# Side-chain choices in a minibinder against GreA

How does a small helical protein grip a surface where acids, hydroxyl groups and greasy side chains lie close together? This site on the bacterial transcription elongation factor GreA mixes aspartates, glutamates and serines with prolines and the hydrophobic residues of several strands. Covering nonpolar surface is generally favorable, but a polar group that loses its water needs another partner.

All structures and outcomes here are computed predictions, and none has been tested by experiment.

Target sequence: MSSSKTYISEEGLKNLKDELKLLKAQKRREVADRIEEAKKFGDLSENAEYSEALNAQEEMERRIAEIEGLLKKTVLFKKGRSDKNYVDIGSTVEVKFGNTVKIFTIVGSEEADPDEGKISNESPLGMALLSKKVGDIVDVKTPSKNIKYNITKIM

Starting binder sequence: SLYFKFIEKLFRKHIKFFGMDKKTGRKLMRILKKVIRKFEKAGGFDPNSEEDVAKFLRELRKQLKKKHGGNHKVYELFELFYLEVLNQ

Every change is made in the binder, and each variant is built on and compared with the best design so far. The binder has 88 residues, so higher numbers always belong to the target; lower numbers are the binder's unless stated otherwise.

1. What happens with Arg58→His and Glu79→Met? Arg58, in helix 3, forms a salt bridge with target Asp115, while Glu79, in helix 4, rests against Pro114 and hydrogen-bonds to Ser123 and the Ser120 backbone. Predicted binding is about the same, so the starting design stays. His58 has no steady partner, but Arg61 picks up a salt bridge to Asp115, and Met79 lies against Phe104 and Pro114. These gains may offset the lost polar bonds.

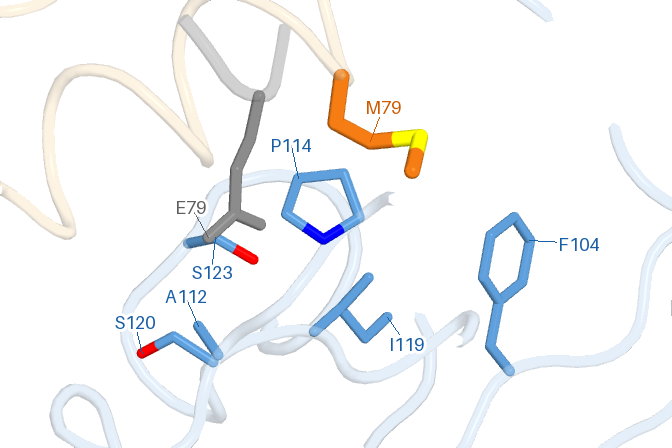
Glu79→Met, with the old side chain in gray, the new one in orange, and target residues including Phe104, Pro114 and Ser123 in blue. Throughout, dashed lines are the polar contacts of just the one model drawn; the text counts only contacts that most of the models share.

2. How do Phe17→Met, Leu83→Ile and Glu84→Asp fare together? Phe17, in helix 1, touches target Pro143; in helix 4, Leu83 touches Leu125 and Glu84 hydrogen-bonds to Thr142 and Ser144. The variant is predicted to bind about as tightly and is not kept. Met17 and Asp84 retain those partners, while Ile83 turns to Ile147 and Tyr149. Preserving each side chain's chemical character probably explains the even result.

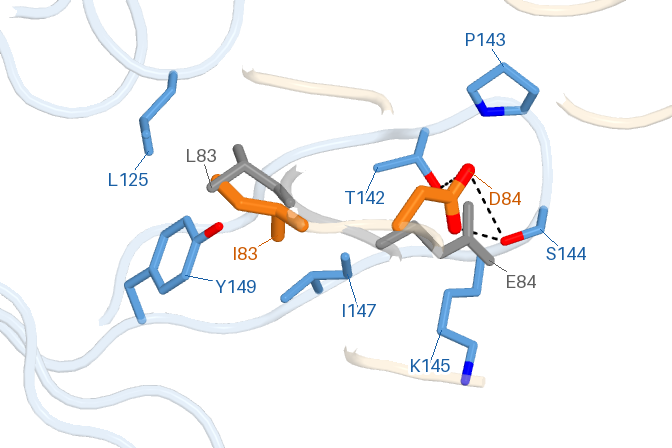
Glu84→Asp and Leu83→Ile near target Leu125, Thr142, Ser144, Ile147 and Tyr149.

3. What about two neighbors in helix 4, Glu79→Leu and Leu80→Phe? Glu79 bonds to target Ser120 and Ser123, and Leu80 sits against Pro124 and Thr142. This variant is predicted to bind more weakly and is dropped. It cannot be placed reliably on the target, so its contacts are unknown. Leucine cannot make glutamate's hydrogen bonds, and phenylalanine may crowd its surroundings, but either change could be responsible.

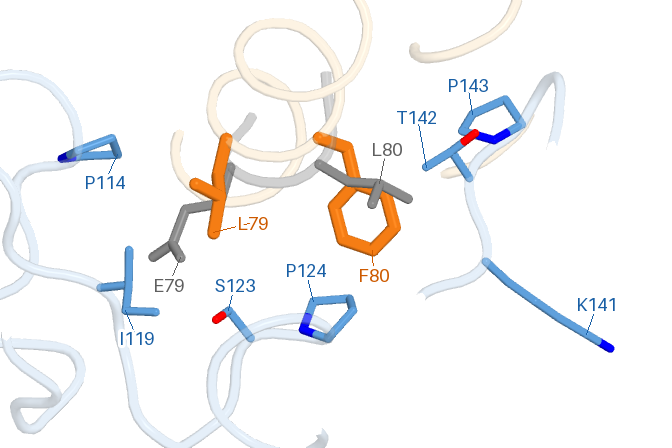
Leu80→Phe and Glu79→Leu with target Pro114, Ser123, Pro124 and Thr142.

4. What does His14→Trp do on its own? His14 lies in helix 1, against target Pro143. The binder is now predicted to bind far more weakly, and histidine stays. No dependable bound arrangement emerges, though a reasonable inference is that tryptophan's fused rings are too large for the space beside this target loop.

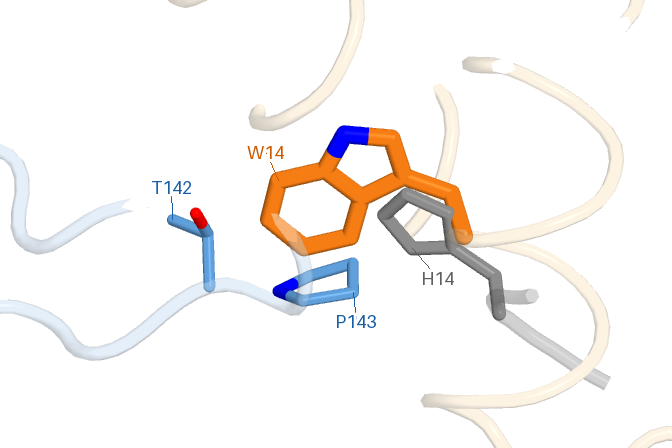
His14→Trp beside target Thr142 and Pro143.

5. Where do Phe17→Ile, His72→Lys and Phe78→Ile lead? Phe17 touches target Pro143, and in helix 4 His72 hydrogen-bonds to Ser109 while Phe78 leans on Pro114. The resulting design is predicted to bind far more weakly and is set aside. Its position on the target is uncertain. Removing three flat rings may spoil the fit in several places, but no single change can be blamed.

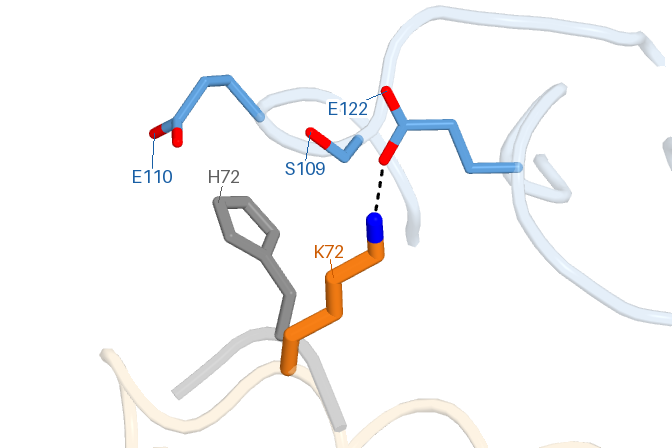
His72→Lys near target Ser109, Glu110 and Glu122.

6. What should we expect from Phe17→Met, Gly69→Pro and Asn87→Trp? Phe17 meets target Pro143, Gly69 sits in a loop without a steady partner, and Asn87, at the end of helix 4, touches Phe97 and Ile147 and makes a backbone hydrogen bond to Lys145. The variant is predicted to bind more tightly and becomes the best design so far, with all three changes. Trp87 spreads over Lys102, Phe104, Pro114 and Ile119, Met17 touches Thr142 as well as Pro143, and Tyr82 gains a hydrogen bond to Asp115, although Leu83 leaves Leu125. Burial of the large ring plausibly helps, and Pro69, still without a steady partner, may stiffen its loop, but the contributions cannot be separated.

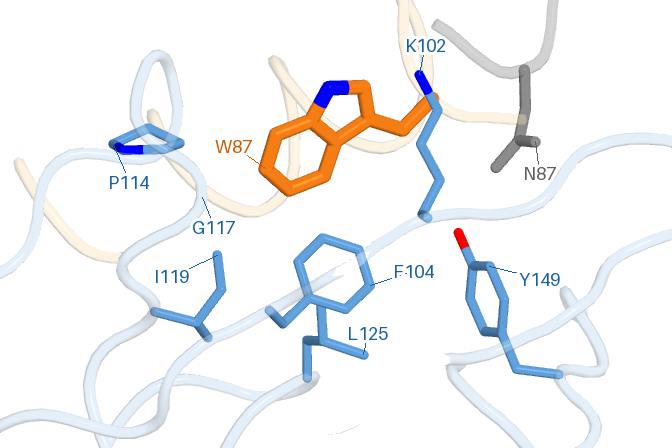
Asn87→Trp among target Lys102, Phe104, Pro114 and Ile119, with the old binder laid onto the new pose.

7. How does the interface respond to Glu79→Tyr? The glutamate touches target Pro114 and bonds to Ser120 and Ser123. Computed binding is essentially unchanged, so Glu79 remains. Tyr79 contacts Phe104, Pro114 and Leu125, and the binder shifts: its Lys23 and Lys27 form salt bridges with the target's Glu58 and Glu59, while its Arg58 loses Asp115. One set of interactions seems to be traded for another of similar worth.

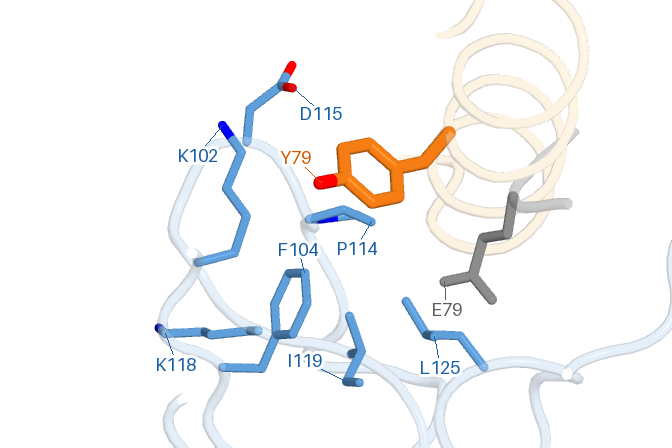
Glu79→Tyr with target Phe104, Pro114 and Leu125.

8. What follows from Arg58→His, Tyr82→Ile and Trp87→His? Arg58 pairs with target Asp115, Tyr82 in helix 4 touches Pro114 and bonds to Asp115, and Trp87 covers the patch around Phe104. Together these give a design predicted to bind more weakly, and none is kept. In a shifted arrangement, His58 has no steady contact, Ile82 only grazes Lys102, and His87 moves to Lys145 and Ile147. Lys65 takes up Asp115, but that apparently does not repay the lost bonds and aromatic coverage.

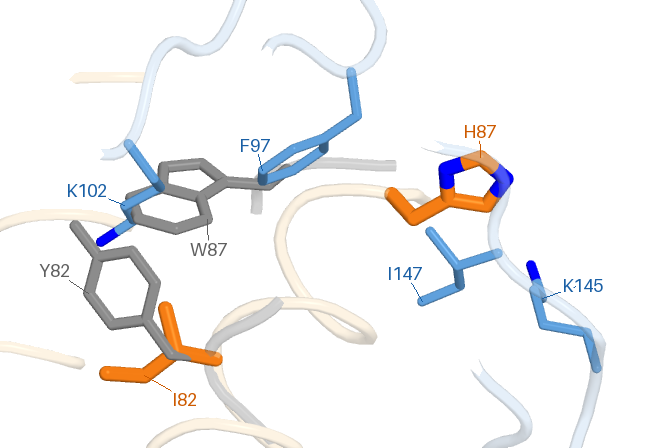
Trp87→His and Tyr82→Ile near target Phe97, Lys102, Lys145 and Ile147, with the old binder laid onto the new pose.

9. What if His14→Trp is paired with Arg61→Tyr? His14 touches target Pro143, and Arg61, in helix 3, forms a salt bridge with Asp113 and a hydrogen bond to the Ala112 backbone. The variant is predicted to bind far more weakly and is discarded. There is no reliable complex to inspect. Trp14 was very costly alone and may account for much of this, leaving the share of Tyr61 unclear.

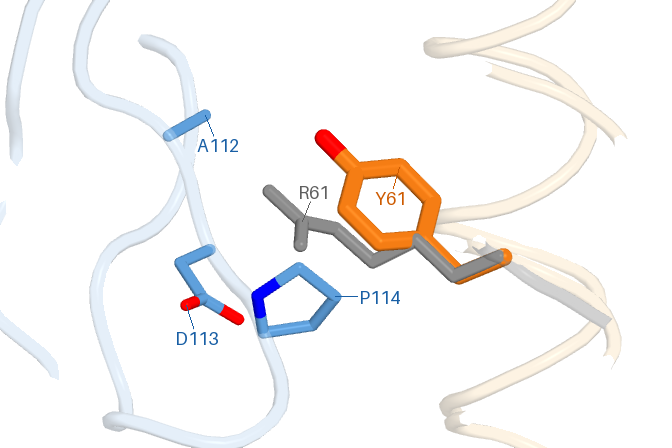
Arg61→Tyr beside target Ala112, Asp113 and Pro114, with the variant laid onto the earlier design's pose.

10. How about His14→Phe with Glu76→Asp? His14 rests on target Pro143, while Glu76, in helix 4, touches Ser123 and the similarly charged Glu122. This design is predicted to bind more tightly, and both changes carry forward. Phe14 keeps the proline contact, and Asp76 touches Ser123 and remains near Glu122 without pressing on it. Elsewhere Leu83 gains Phe104, and Trp87 exchanges Pro114 and Ile119 for Phe97. A single nonpolar ring may suit the proline, the shorter acid may ease repulsion, or both.

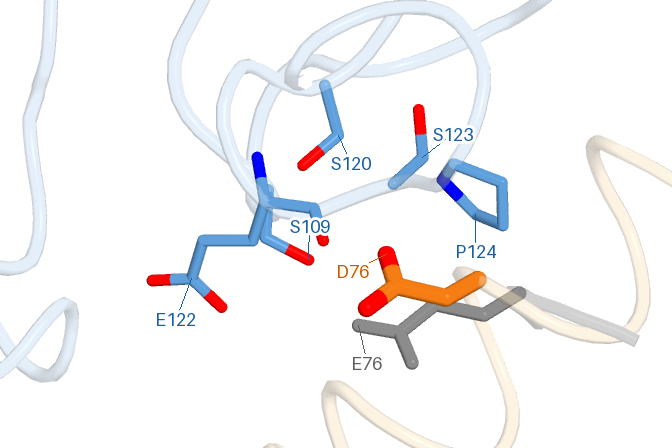
Glu76→Asp near target Ser109, Ser120, Glu122 and Ser123.

11. What does Arg61→Tyr do by itself? The arginine still holds target Asp113 and the Ala112 backbone. With tyrosine, the binder is predicted to bind more weakly, so Arg61 stays. Tyr61 lies against Pro114 but makes neither polar bond, and hydrogen bonds from the binder's Gly70 and His72 to the target's Glu66 and Glu122 also disappear. This acidic loop seems better served by a positive charge than by another ring.

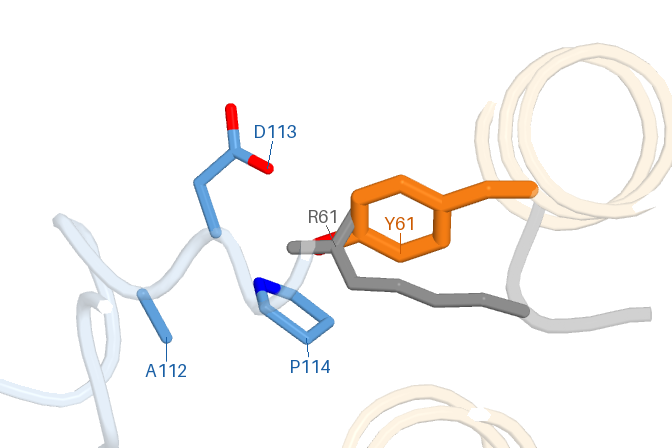
Arg61→Tyr with target Ala112, Asp113 and Pro114.

12. What comes of Lys13→Trp, Arg61→His and Tyr82→Asn? Lys13, in helix 1, touches target Pro143, while Arg61 and Tyr82 together engage the loop from Ala112 to Asp115. The combination is predicted to bind far more weakly and goes no further. Its contacts cannot be assigned with confidence. Shortening two side chains that hold the same loop is a likely cost, though bulk at position 13 could also matter.

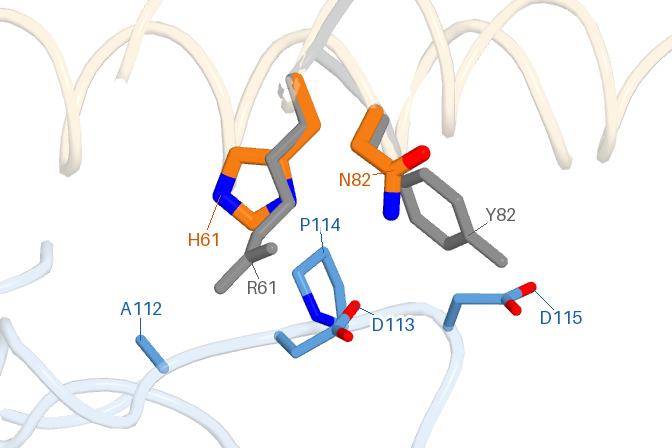
Tyr82→Asn and Arg61→His along target Ala112 to Asp115, with the variant laid onto the earlier design's pose.

13. What is the effect of Asp76→His? The aspartate touches target Ser123 and lies close to Glu122. The variant is predicted to bind far more tightly and becomes the best design so far. His76 hydrogen-bonds to Ser109 and Ser120 and nestles against Glu122 and Ser123, while His72 gives up its bond to Glu122 and touches the target's Thr6. Here the credit belongs to one change, which probably works by removing charge repulsion and supplying partners for the serines.

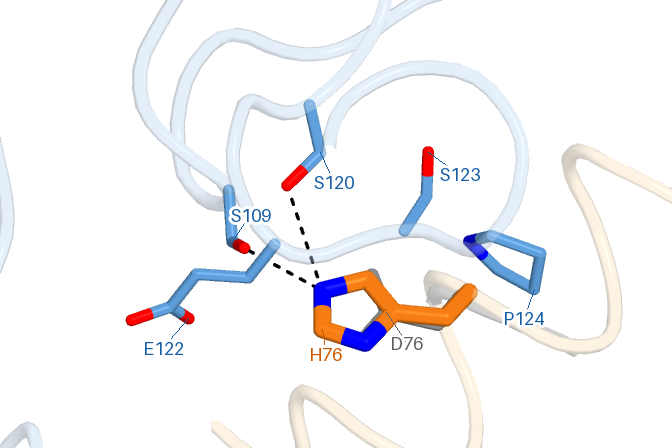
Asp76→His among target Ser109, Ser120, Glu122 and Ser123.

14. How do Arg58→Lys and His76→Gln compare? Arg58 pairs with target Asp115, and His76 bonds to Ser109 and Ser120. The new design is predicted to bind more weakly, so neither change is adopted. Lys58 preserves the salt bridge, whereas Gln76 touches Glu122 and Ser123 but loses the hydrogen bonds. This suggests that neutrality is only part of histidine's advantage, although lysine may share the cost.

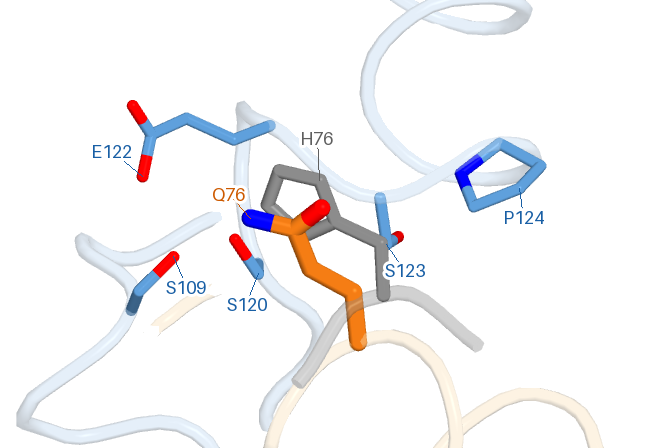
His76→Gln with target Ser109, Ser120, Glu122 and Ser123.

15. What does one methylene group mean in Glu79→Asp? Glu79 now touches target Pro114 and Ile119 and bonds to Ser123 and the Ser120 backbone. With aspartate, the design is predicted to bind far more weakly, and glutamate is retained. Asp79 keeps only the Pro114 contact. It is probably too short to reach the serines, leaving a charge at the interface without partners or the nonpolar contacts that methionine and tyrosine offer.

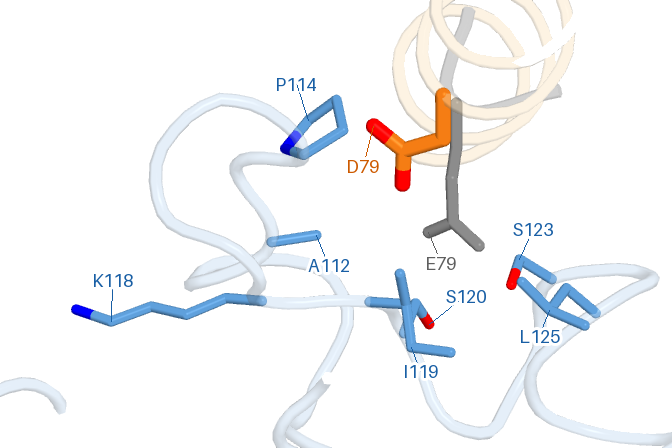
Glu79→Asp near target Pro114, Ile119, Ser120 and Ser123.

The best design overall is variant 13, predicted to bind far more tightly than the start, with a confidently modelled interface. It carries His14→Phe, Phe17→Met, Gly69→Pro, Glu76→His (by way of aspartate) and Asn87→Trp. In this complex, Pro69 touches the target's Glu66.

Final binder sequence: SLYFKFIEKLFRKFIKMFGMDKKTGRKLMRILKKVIRKFEKAGGFDPNSEEDVAKFLRELRKQLKKKHPGNHKVYHLFELFYLEVLWQ

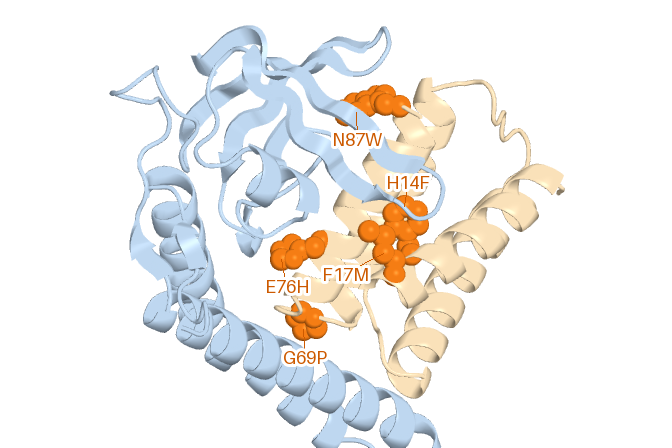
The whole final complex, with the target in pale blue, the binder in pale orange, and side chains that differ from the start as orange spheres.

So what does this target want? Along helix 4, the predictions favor polar side chains that reach the target's serines: histidine at 76, and glutamate at 79, where methionine or tyrosine appears tolerable. For the acidic loop around Pro114, they favor arginine at 61, with Arg58, Phe78 and Tyr82 alongside. Leu80 and an acid at 84 meet the region around Thr142. The favored design also sets Trp87 and Leu83 against Phe104, and Phe14 and Met17 against Pro143, though these choices rest on combined changes. The predictions argue against an acid at 76 facing Glu122, a shortened acid at 79, tryptophan at 14, and giving up the bonds that Arg61 makes to Ala112 and Asp113.